User: The target is acyl-CoA thioesterase from Peribacillus frigoritolerans.
Target sequence: MSETIVKVRFCETDLLGHINNTSYFIYLEEARGNFLDLFDFKRNLDKQFFIVASVRCDFIHQGYFKQVFTIKTYISRIGTKSIELKHEIICSETREVIAQGSDVLVYFNSDEQNSIPIPNALKELFSKHMVS
Starting minibinder, which serves as the reference until a candidate beats it: GDLFDLPGTFTIEVRRYDPDDPDGDPKDSRRAKFPGSAFFSLRAILRALQELFDSPNYPRASITIRFN

Computed backbone of the complex, before any changes:
């Protein structure tokens, strides 16, 4: 599990200080990147990498300008060629759940231009980072 | 025939739920398919769809983006 801290900026809100729904996808992208950085994918320069197949956000409570969010990210499923990430966007002060995200990432070979099975060594590493 | 063919498409689905029954079926659902060339306009598309969720009485909603 990883944590990402986000402070809501004015440009991410409407005139009433309510966070635009589009802004939540920016927070999820940051949280996803931080989680994947734990596994050092970018340093390999490999032709094999995860691509985003889908992103979902469920909006539960209104978020506001100046709030600080703690975004908890974890793997909820390890498939043959894909993983699923879950994100909880929590107001750091009140501990209220503001939104929840779900990403599906597919392991891809750029030379072959197709999805491929996740190597077993990588699956084992992911298993150590699943919420117990 | 869809004018928004084909390789490199993405789908946006927007759902709105009853805040008193958020695990139930959506009260309103809209889905549209876009050519991959529209992806760099994604922020504009999501901004246009945002109006569906600005009702103060229906905060429970979801947006799903699928890349094909």
Every structure and every binding verdict here is computed; none of it has been measured. Take R43M/I63V/I65L/R66N first. On the binder's helix, R43 only grazes the target's T22 and I26. On its last strand, I63 packs against F25 and F59 and pairs backbone to backbone with C57, I65 does the same with F25 and V55, and R66 lies against S54. With these mutations, is binding to the target tightened or loosened?

Model: Loosened, by the look of it. M43 loses its light contact, while V63 keeps all of I63's contacts and L65 keeps I65's. N66 now hydrogen-bonds to the target's S54, and the binder's D2 forms a salt bridge with R32 but also sits near the like-charged E29. A possible cause is that valine, being smaller than isoleucine, fills the greasy spot by F25 and F59 less well, but four mutations came together. The reference stays.

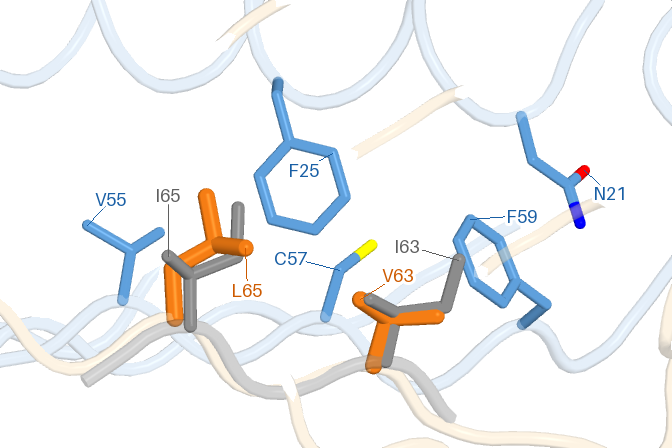
I63V and I65L on the binder, with the old side chains gray, the new ones orange and the target's N21, F25, V55, C57 and F59 blue. The close-ups each come from a single predicted structure, whose polar contacts are dashed; some don't hold up in repeat predictions, and the text doesn't count them.

User: Next is F53E/I63L/R66I. F53, in the loop after the helix, packs against the target's N21. I63 and R66 are as before, against F25 and F59 and against S54. Rate it as positive, negative or null for affinity.

Model: Negative, most likely, and by a large margin. The model can't place this candidate reliably, so there are no new contacts to read. L63 is still greasy but has a different shape from isoleucine, and E53 puts a charge where an aromatic ring was. Either might contribute; the trial can't separate them. The reference is unchanged.

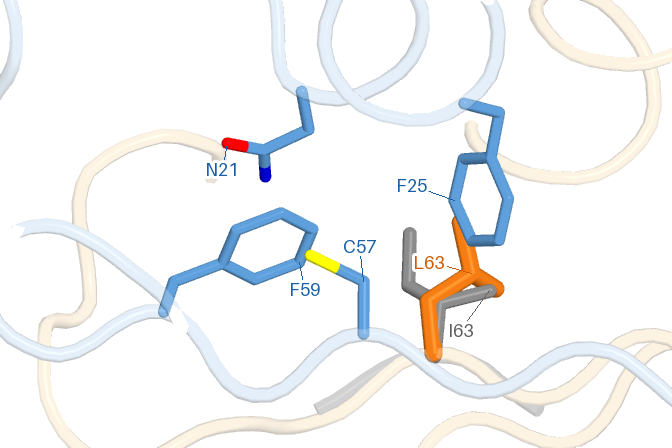
I63L on the binder, beside the target's N21, F25, C57 and F59.

User: Consider Y17Q/R47S/I63Y. Y17, on the binder's first strand, hydrogen-bonds to the target's R56. R47, on the helix, lightly touches N20 and T22. I63 holds its place by F25 and F59. How does this candidate compare with the reference in its binding to the target?

Model: It is predicted to bind worse than the reference. Again the pose is too uncertain for its contacts to be trusted. One plausible reason is that tyrosine, larger than isoleucine and carrying a polar hydroxyl, suits the greasy site at 63 poorly, though the changes at 17 and 47 may matter too. The reference stays.

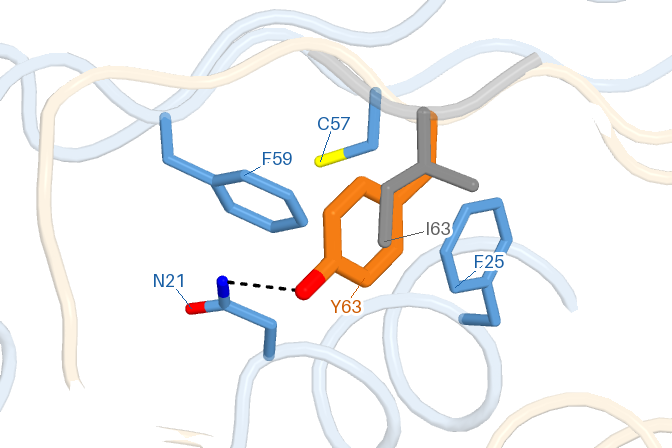
I63Y on the binder, beside the target's N21, F25, C57 and F59.

User: Now D2M/L3P, at the binder's front end. Neither D2 nor L3 has a steady contact with the target. Could you check whether this gives the target a stronger partner than the reference?

Model: No, an equivalent one, according to the prediction. M2 still touches nothing steadily, and P3 just reaches the target's F49. Q50, on the binder's helix, picks up a contact with N21. These are small changes at the margin of the interface, which probably explains the flat result. The reference is kept.

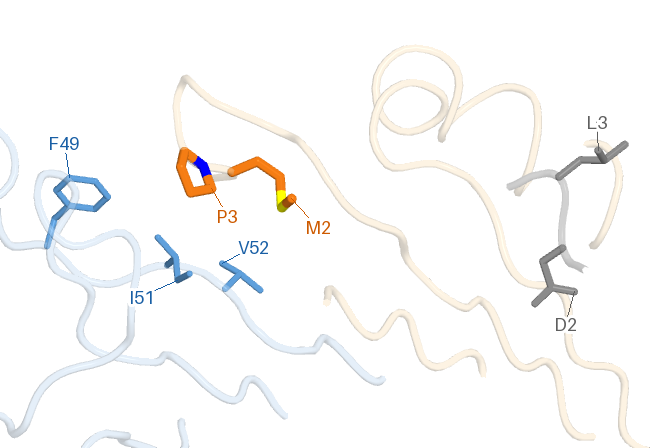
D2M and L3P near the target's F49, I51 and V52, with the old binder laid onto the new pose.

User: What about R15Q/F53H/R60Q/F67L? R15, on the first strand, sits near the target's R56, a like charge. F53 packs on N21. On the last strand, R60 packs on I60, while F67 lies against V52 and A53 and pairs backbone to backbone with A53. Is binding tightened or loosened?

Model: Loosened, by the look of it, and heavily. No trustworthy pose comes out, so the fate of each contact is unknown. Leucine at 67 lacks phenylalanine's flat ring, which may cost contact with V52 and A53, but any of the four mutations could share the blame. The reference remains.

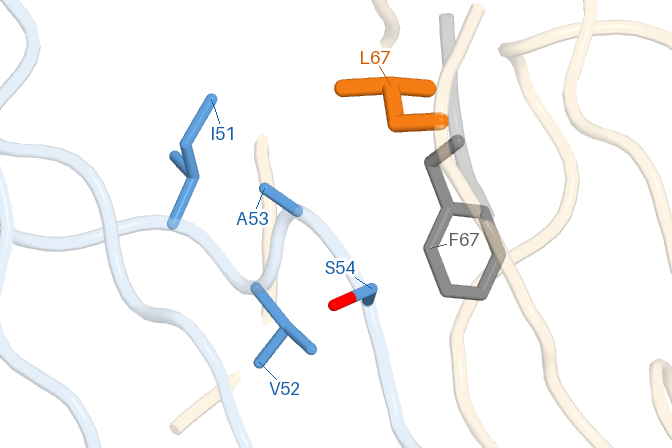
F67L on the binder, beside the target's I51, V52, A53 and S54.

User: Then L46P/R66H. L46, on the helix, packs against the target's T22 and F25; R66 lies against S54. Positive, negative or null for affinity?

Model: Null, most likely. P46 has no steady contact with the target, while H66 still covers S54. The binder's pose shifts, and L49, further along the helix, now packs on T22. That new greasy contact may partly make up for the lost leucine. The reference stays.

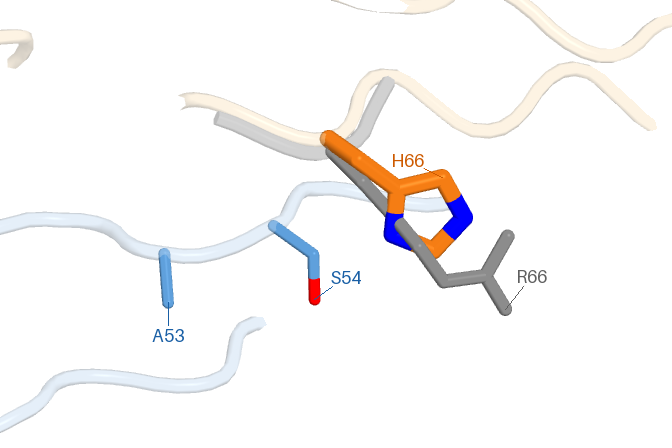
R66H on the binder, beside the target's A53 and S54.

User: Next, A61M/T64F, both on the last strand. A61 pairs backbone to backbone with the target's F59, and T64 packs on R56. How does this one compare with the reference?

Model: It is expected to bind comparably. M61 keeps the backbone pairing and adds side-chain contact with F59; F64 covers both S54 and R56. The pose shifts too: F39 reaches F49 and I51, and L42 reaches F25, but R15 moves away from R56 and Y17 loses its hydrogen bond there. Perhaps the added greasy contact and the lost polar one roughly cancel. The reference is unchanged.

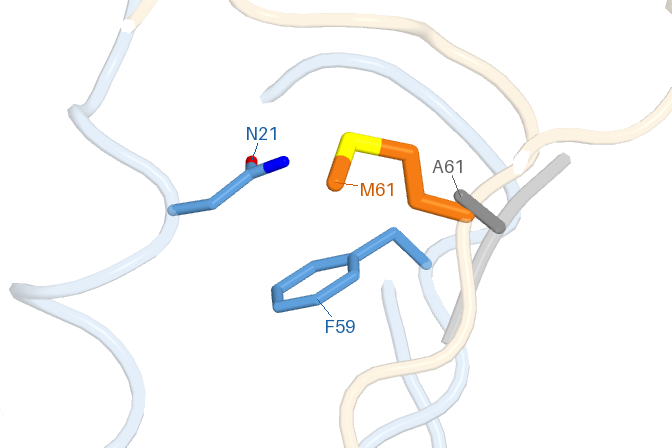
A61M on the binder, beside the target's N21 and F59.

User: Try R15K/L46W. R15 sits near the like-charged R56 of the target, and L46 packs against T22 and F25. Does this give the target a stronger partner than the reference?

Model: No, an equivalent one, as modelled. K15 has no steady contact. W46 still packs on T22 but no longer on F25, while L42 gains I26. The pose shifts and Y17's hydrogen bond to R56 is lost. Tryptophan's extra bulk may not fit the spot leucine filled, with L42 offsetting some of the loss. The reference stays.

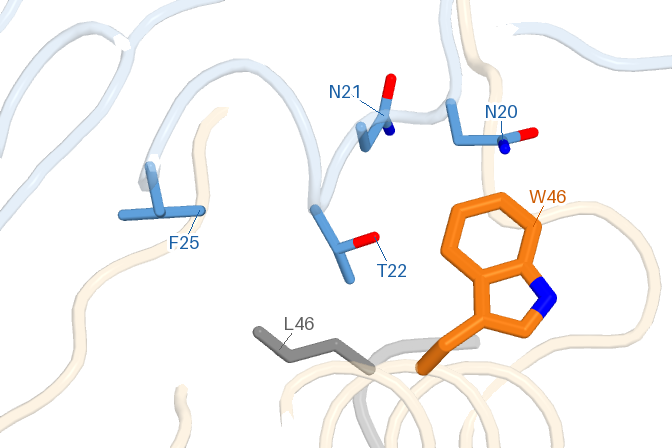
L46W on the binder, beside the target's N20, N21, T22 and F25.

User: Now D2M/D5R/Y58Q/R60N. D2, D5 and Y58 sit in loops without steady target contacts, and R60 packs on the target's I60. Is binding tightened or loosened?

Model: Tightened, by the look of it. N60 now pairs backbone to backbone with F59, and Q58 lightly touches N21 and F59. Nearby, P56's backbone hydrogen-bonds to N21, and N57 packs on and hydrogen-bonds to N20. M2 and R5 still make no steady contact. The loop leading into the last strand seems to engage the target's polar N20 and N21 better, though no single mutation can claim the credit. This candidate becomes the reference.

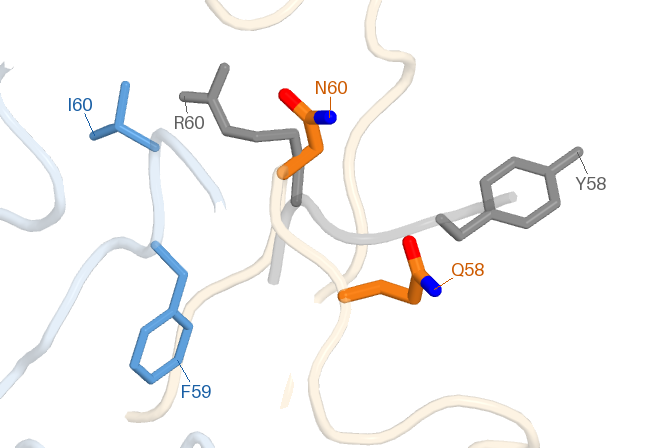
Y58Q and R60N near the target's F59 and I60, with the old binder laid onto the new pose.

User: From that new reference, Y17F/P56I/I63F. Y17 hydrogen-bonds to the target's R56, P56's backbone hydrogen-bonds to N21, and I63 packs against F25 and F59. Positive, negative or null?

Model: Negative, most likely, and strongly so. The model finds no dependable pose. F17 lacks the hydroxyl that tyrosine offers R56, and F63 puts a bulky ring where isoleucine fitted. Both are candidate causes, and P56I can't be ruled out. The reference stays.

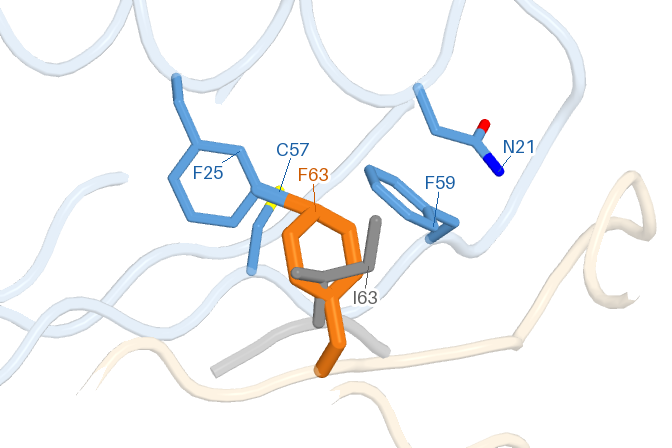
I63F on the binder, beside the target's N21, F25, C57 and F59.

User: Next is N57D/P59L/T64K/I65Y. In the loop, N57 hydrogen-bonds with the target's D14 and N20, with the backbone of N21 and, through its own backbone, with Q62; P59 packs on I60 and H61. On the strand, T64 packs on R56, and I65 packs on F25 while pairing with V55. How does it compare with the reference?

Model: It is predicted to bind far worse than the reference. The pose can't be trusted, so the contacts can't be compared. Charge offers a likely reason: D57 would bring a negative charge to the target's D14, and K64 a positive one to R56. The other two mutations may add to the loss. The reference remains.

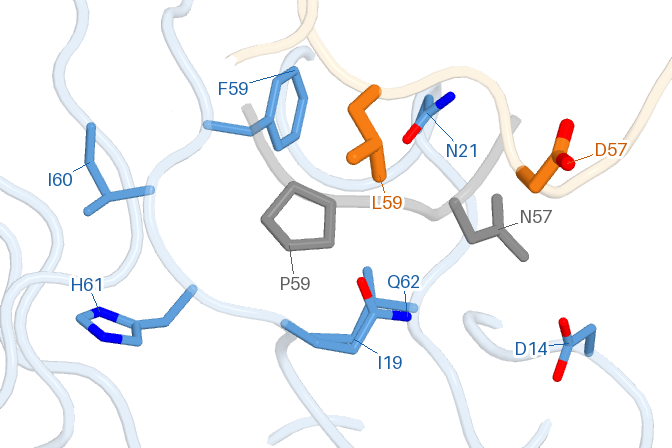
N57D and P59L on the binder, beside the target's D14, I19, N21, F59, I60, H61 and Q62.

User: Then F53L/P59I, both in loops. In the current reference F53 has no steady target contact, and P59 packs on I60 and H61. Is this a stronger partner for the target?

Model: Yes, a stronger partner, by prediction. L53 lightly touches N21, and I59 covers I60, H61 and Q62. Elsewhere R5 reaches I51, L42 reaches I26 and L49 reaches T22, while P56 and N57 give up their contacts with N21 and N20. Wider greasy contact may outweigh those polar losses, but the two mutations aren't separated. This candidate is the new reference.

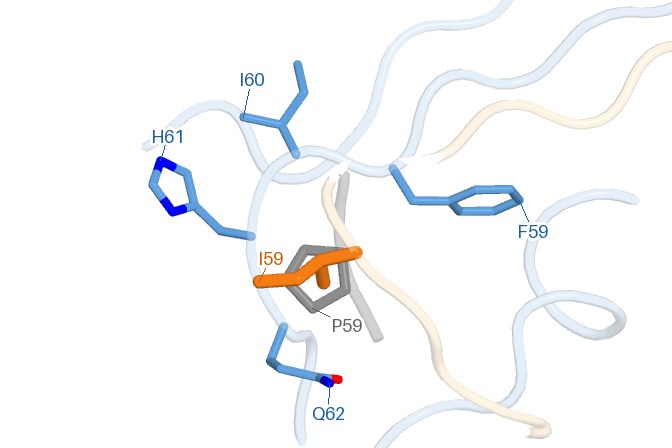
P59I on the binder, beside the target's F59, I60, H61 and Q62.

User: On that reference, L46I/L49F/I59L/N60Q. On the helix, L46 packs on the target's T22 and I26, and L49 on T22 and F25. I59 covers I60, H61 and Q62, and N60 pairs backbone to backbone with F59. Is binding tightened or loosened?

Model: Loosened, by the look of it, and severely. I46 keeps only T22, F49 and L59 lose their steady contacts, and Q60 just brushes F59 without the backbone pairing. R5, L42 and N57 also lose contacts. The new side chains, though mostly still greasy, seem to have the wrong shapes for these spots; which one does most harm is unclear. The reference stays.

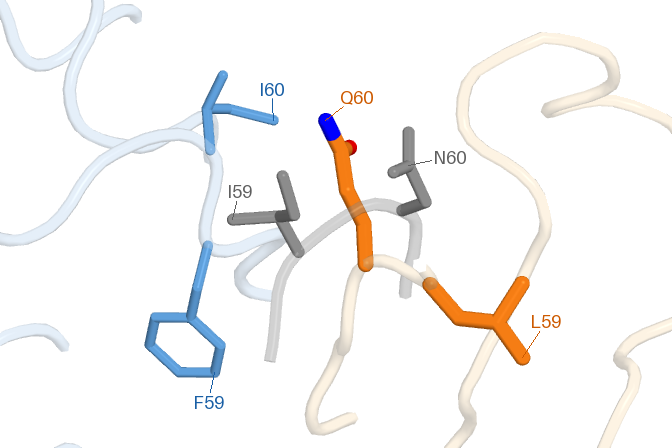
I59L and N60Q near the target's F59 and I60, with the old binder laid onto the new pose.

User: Now R5P/D21N. R5 packs on the target's I51; D21, in a loop, touches nothing steadily. Rate the pair for affinity.

Model: Null, most likely. P5 loses the contact with I51 and N21 of the binder gains none, while R66 picks up S54. R5's contact therefore looks dispensable, perhaps because R66 compensates. The reference is unchanged.

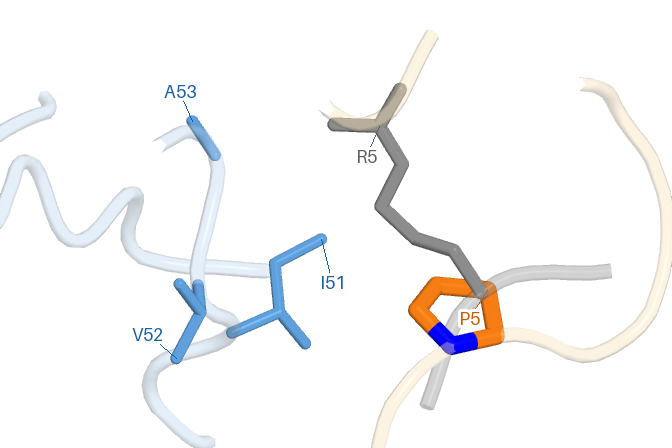
R5P on the binder, beside the target's I51, V52 and A53.

User: Next, F4Y/R16I/K33T. F4 is in the front loop, R16 on the first strand and K33 on the second, and none has a steady target contact. How does this candidate compare with the reference?

Model: It is predicted to bind better than the reference. Yet none of the three new residues touches the target steadily, and I59 even loses its contact with I60. The contacts don't explain the gain. This candidate becomes the reference.

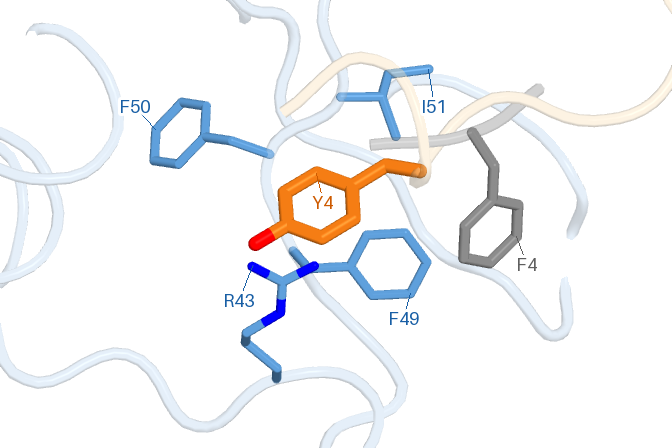
F4Y on the binder, beside the target's R43, F49, F50 and I51.

User: And L42Y/L46S/I63Q? L42 packs on the target's I26 and E29, L46 on T22, F25 and I26, and I63 on N21, F25 and F59 while pairing with C57. Does this make a stronger partner?

Model: No, a much weaker one, as computed. Y42 keeps its contacts and adds F25, but S46 retains only T22. Q63 keeps F25, F59 and the backbone pairing, losing N21. Small or polar side chains probably suit this greasy surface badly, though the three mutations can't be told apart. The reference stays.

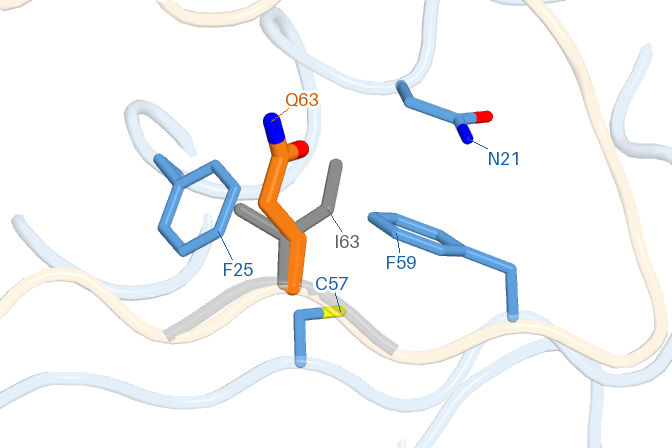
I63Q on the binder, beside the target's N21, F25, C57 and F59.

User: Which design is best overall, and what does this target want from a binder?

Model: The best is the last reference, the start plus D2M/F4Y/D5R/R16I/K33T/F53L/Y58Q/P59I/R60N, predicted to bind far better than the start.
Final sequence: GMLYRLPGTFTIEVRIYDPDDPDGDPKDSRRATFPGSAFFSLRAILRALQELLDSPNQINASITIRFN

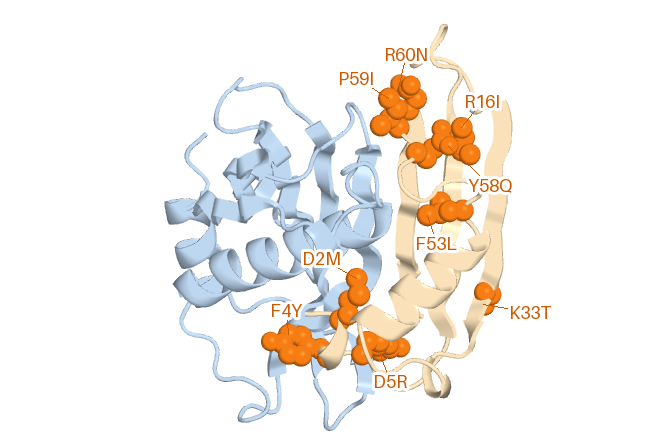
The whole final complex, target pale blue and binder pale orange, with the side chains that differ from the start as orange spheres.

The predictions favor a binder whose last strand pairs with the target's strand from A53 to F59. There, I63 and I65 place greasy side chains against F25, and I63 also meets F59. Keep isoleucine at 63: V, L, Y, F and Q all appeared in losing candidates, though never alone. Position 65 lost with L and Y, also in company. F67 lies on V52, and its one replacement, leucine, came in a heavy loss.

The helix should offer L42, L46 and L49 to T22, F25 and I26. Position 46 is less strict than it looks: P and W held level in early candidates, while I and S came in later, heavy losses.

In the loop, N57 suits polar surroundings, including D14; an acid there is a risk. Isoleucine at 59 and asparagine at 60 came with gains, while leucine at 59 and glutamine at 60 came only with losses. Near R56, lysine at 64 is best avoided, but lysine at 15 was neutral, so charge there isn't a simple rule.

Finally, leave room for changes away from the interface: F4Y/R16I/K33T came with a predicted gain that the contacts can't account for.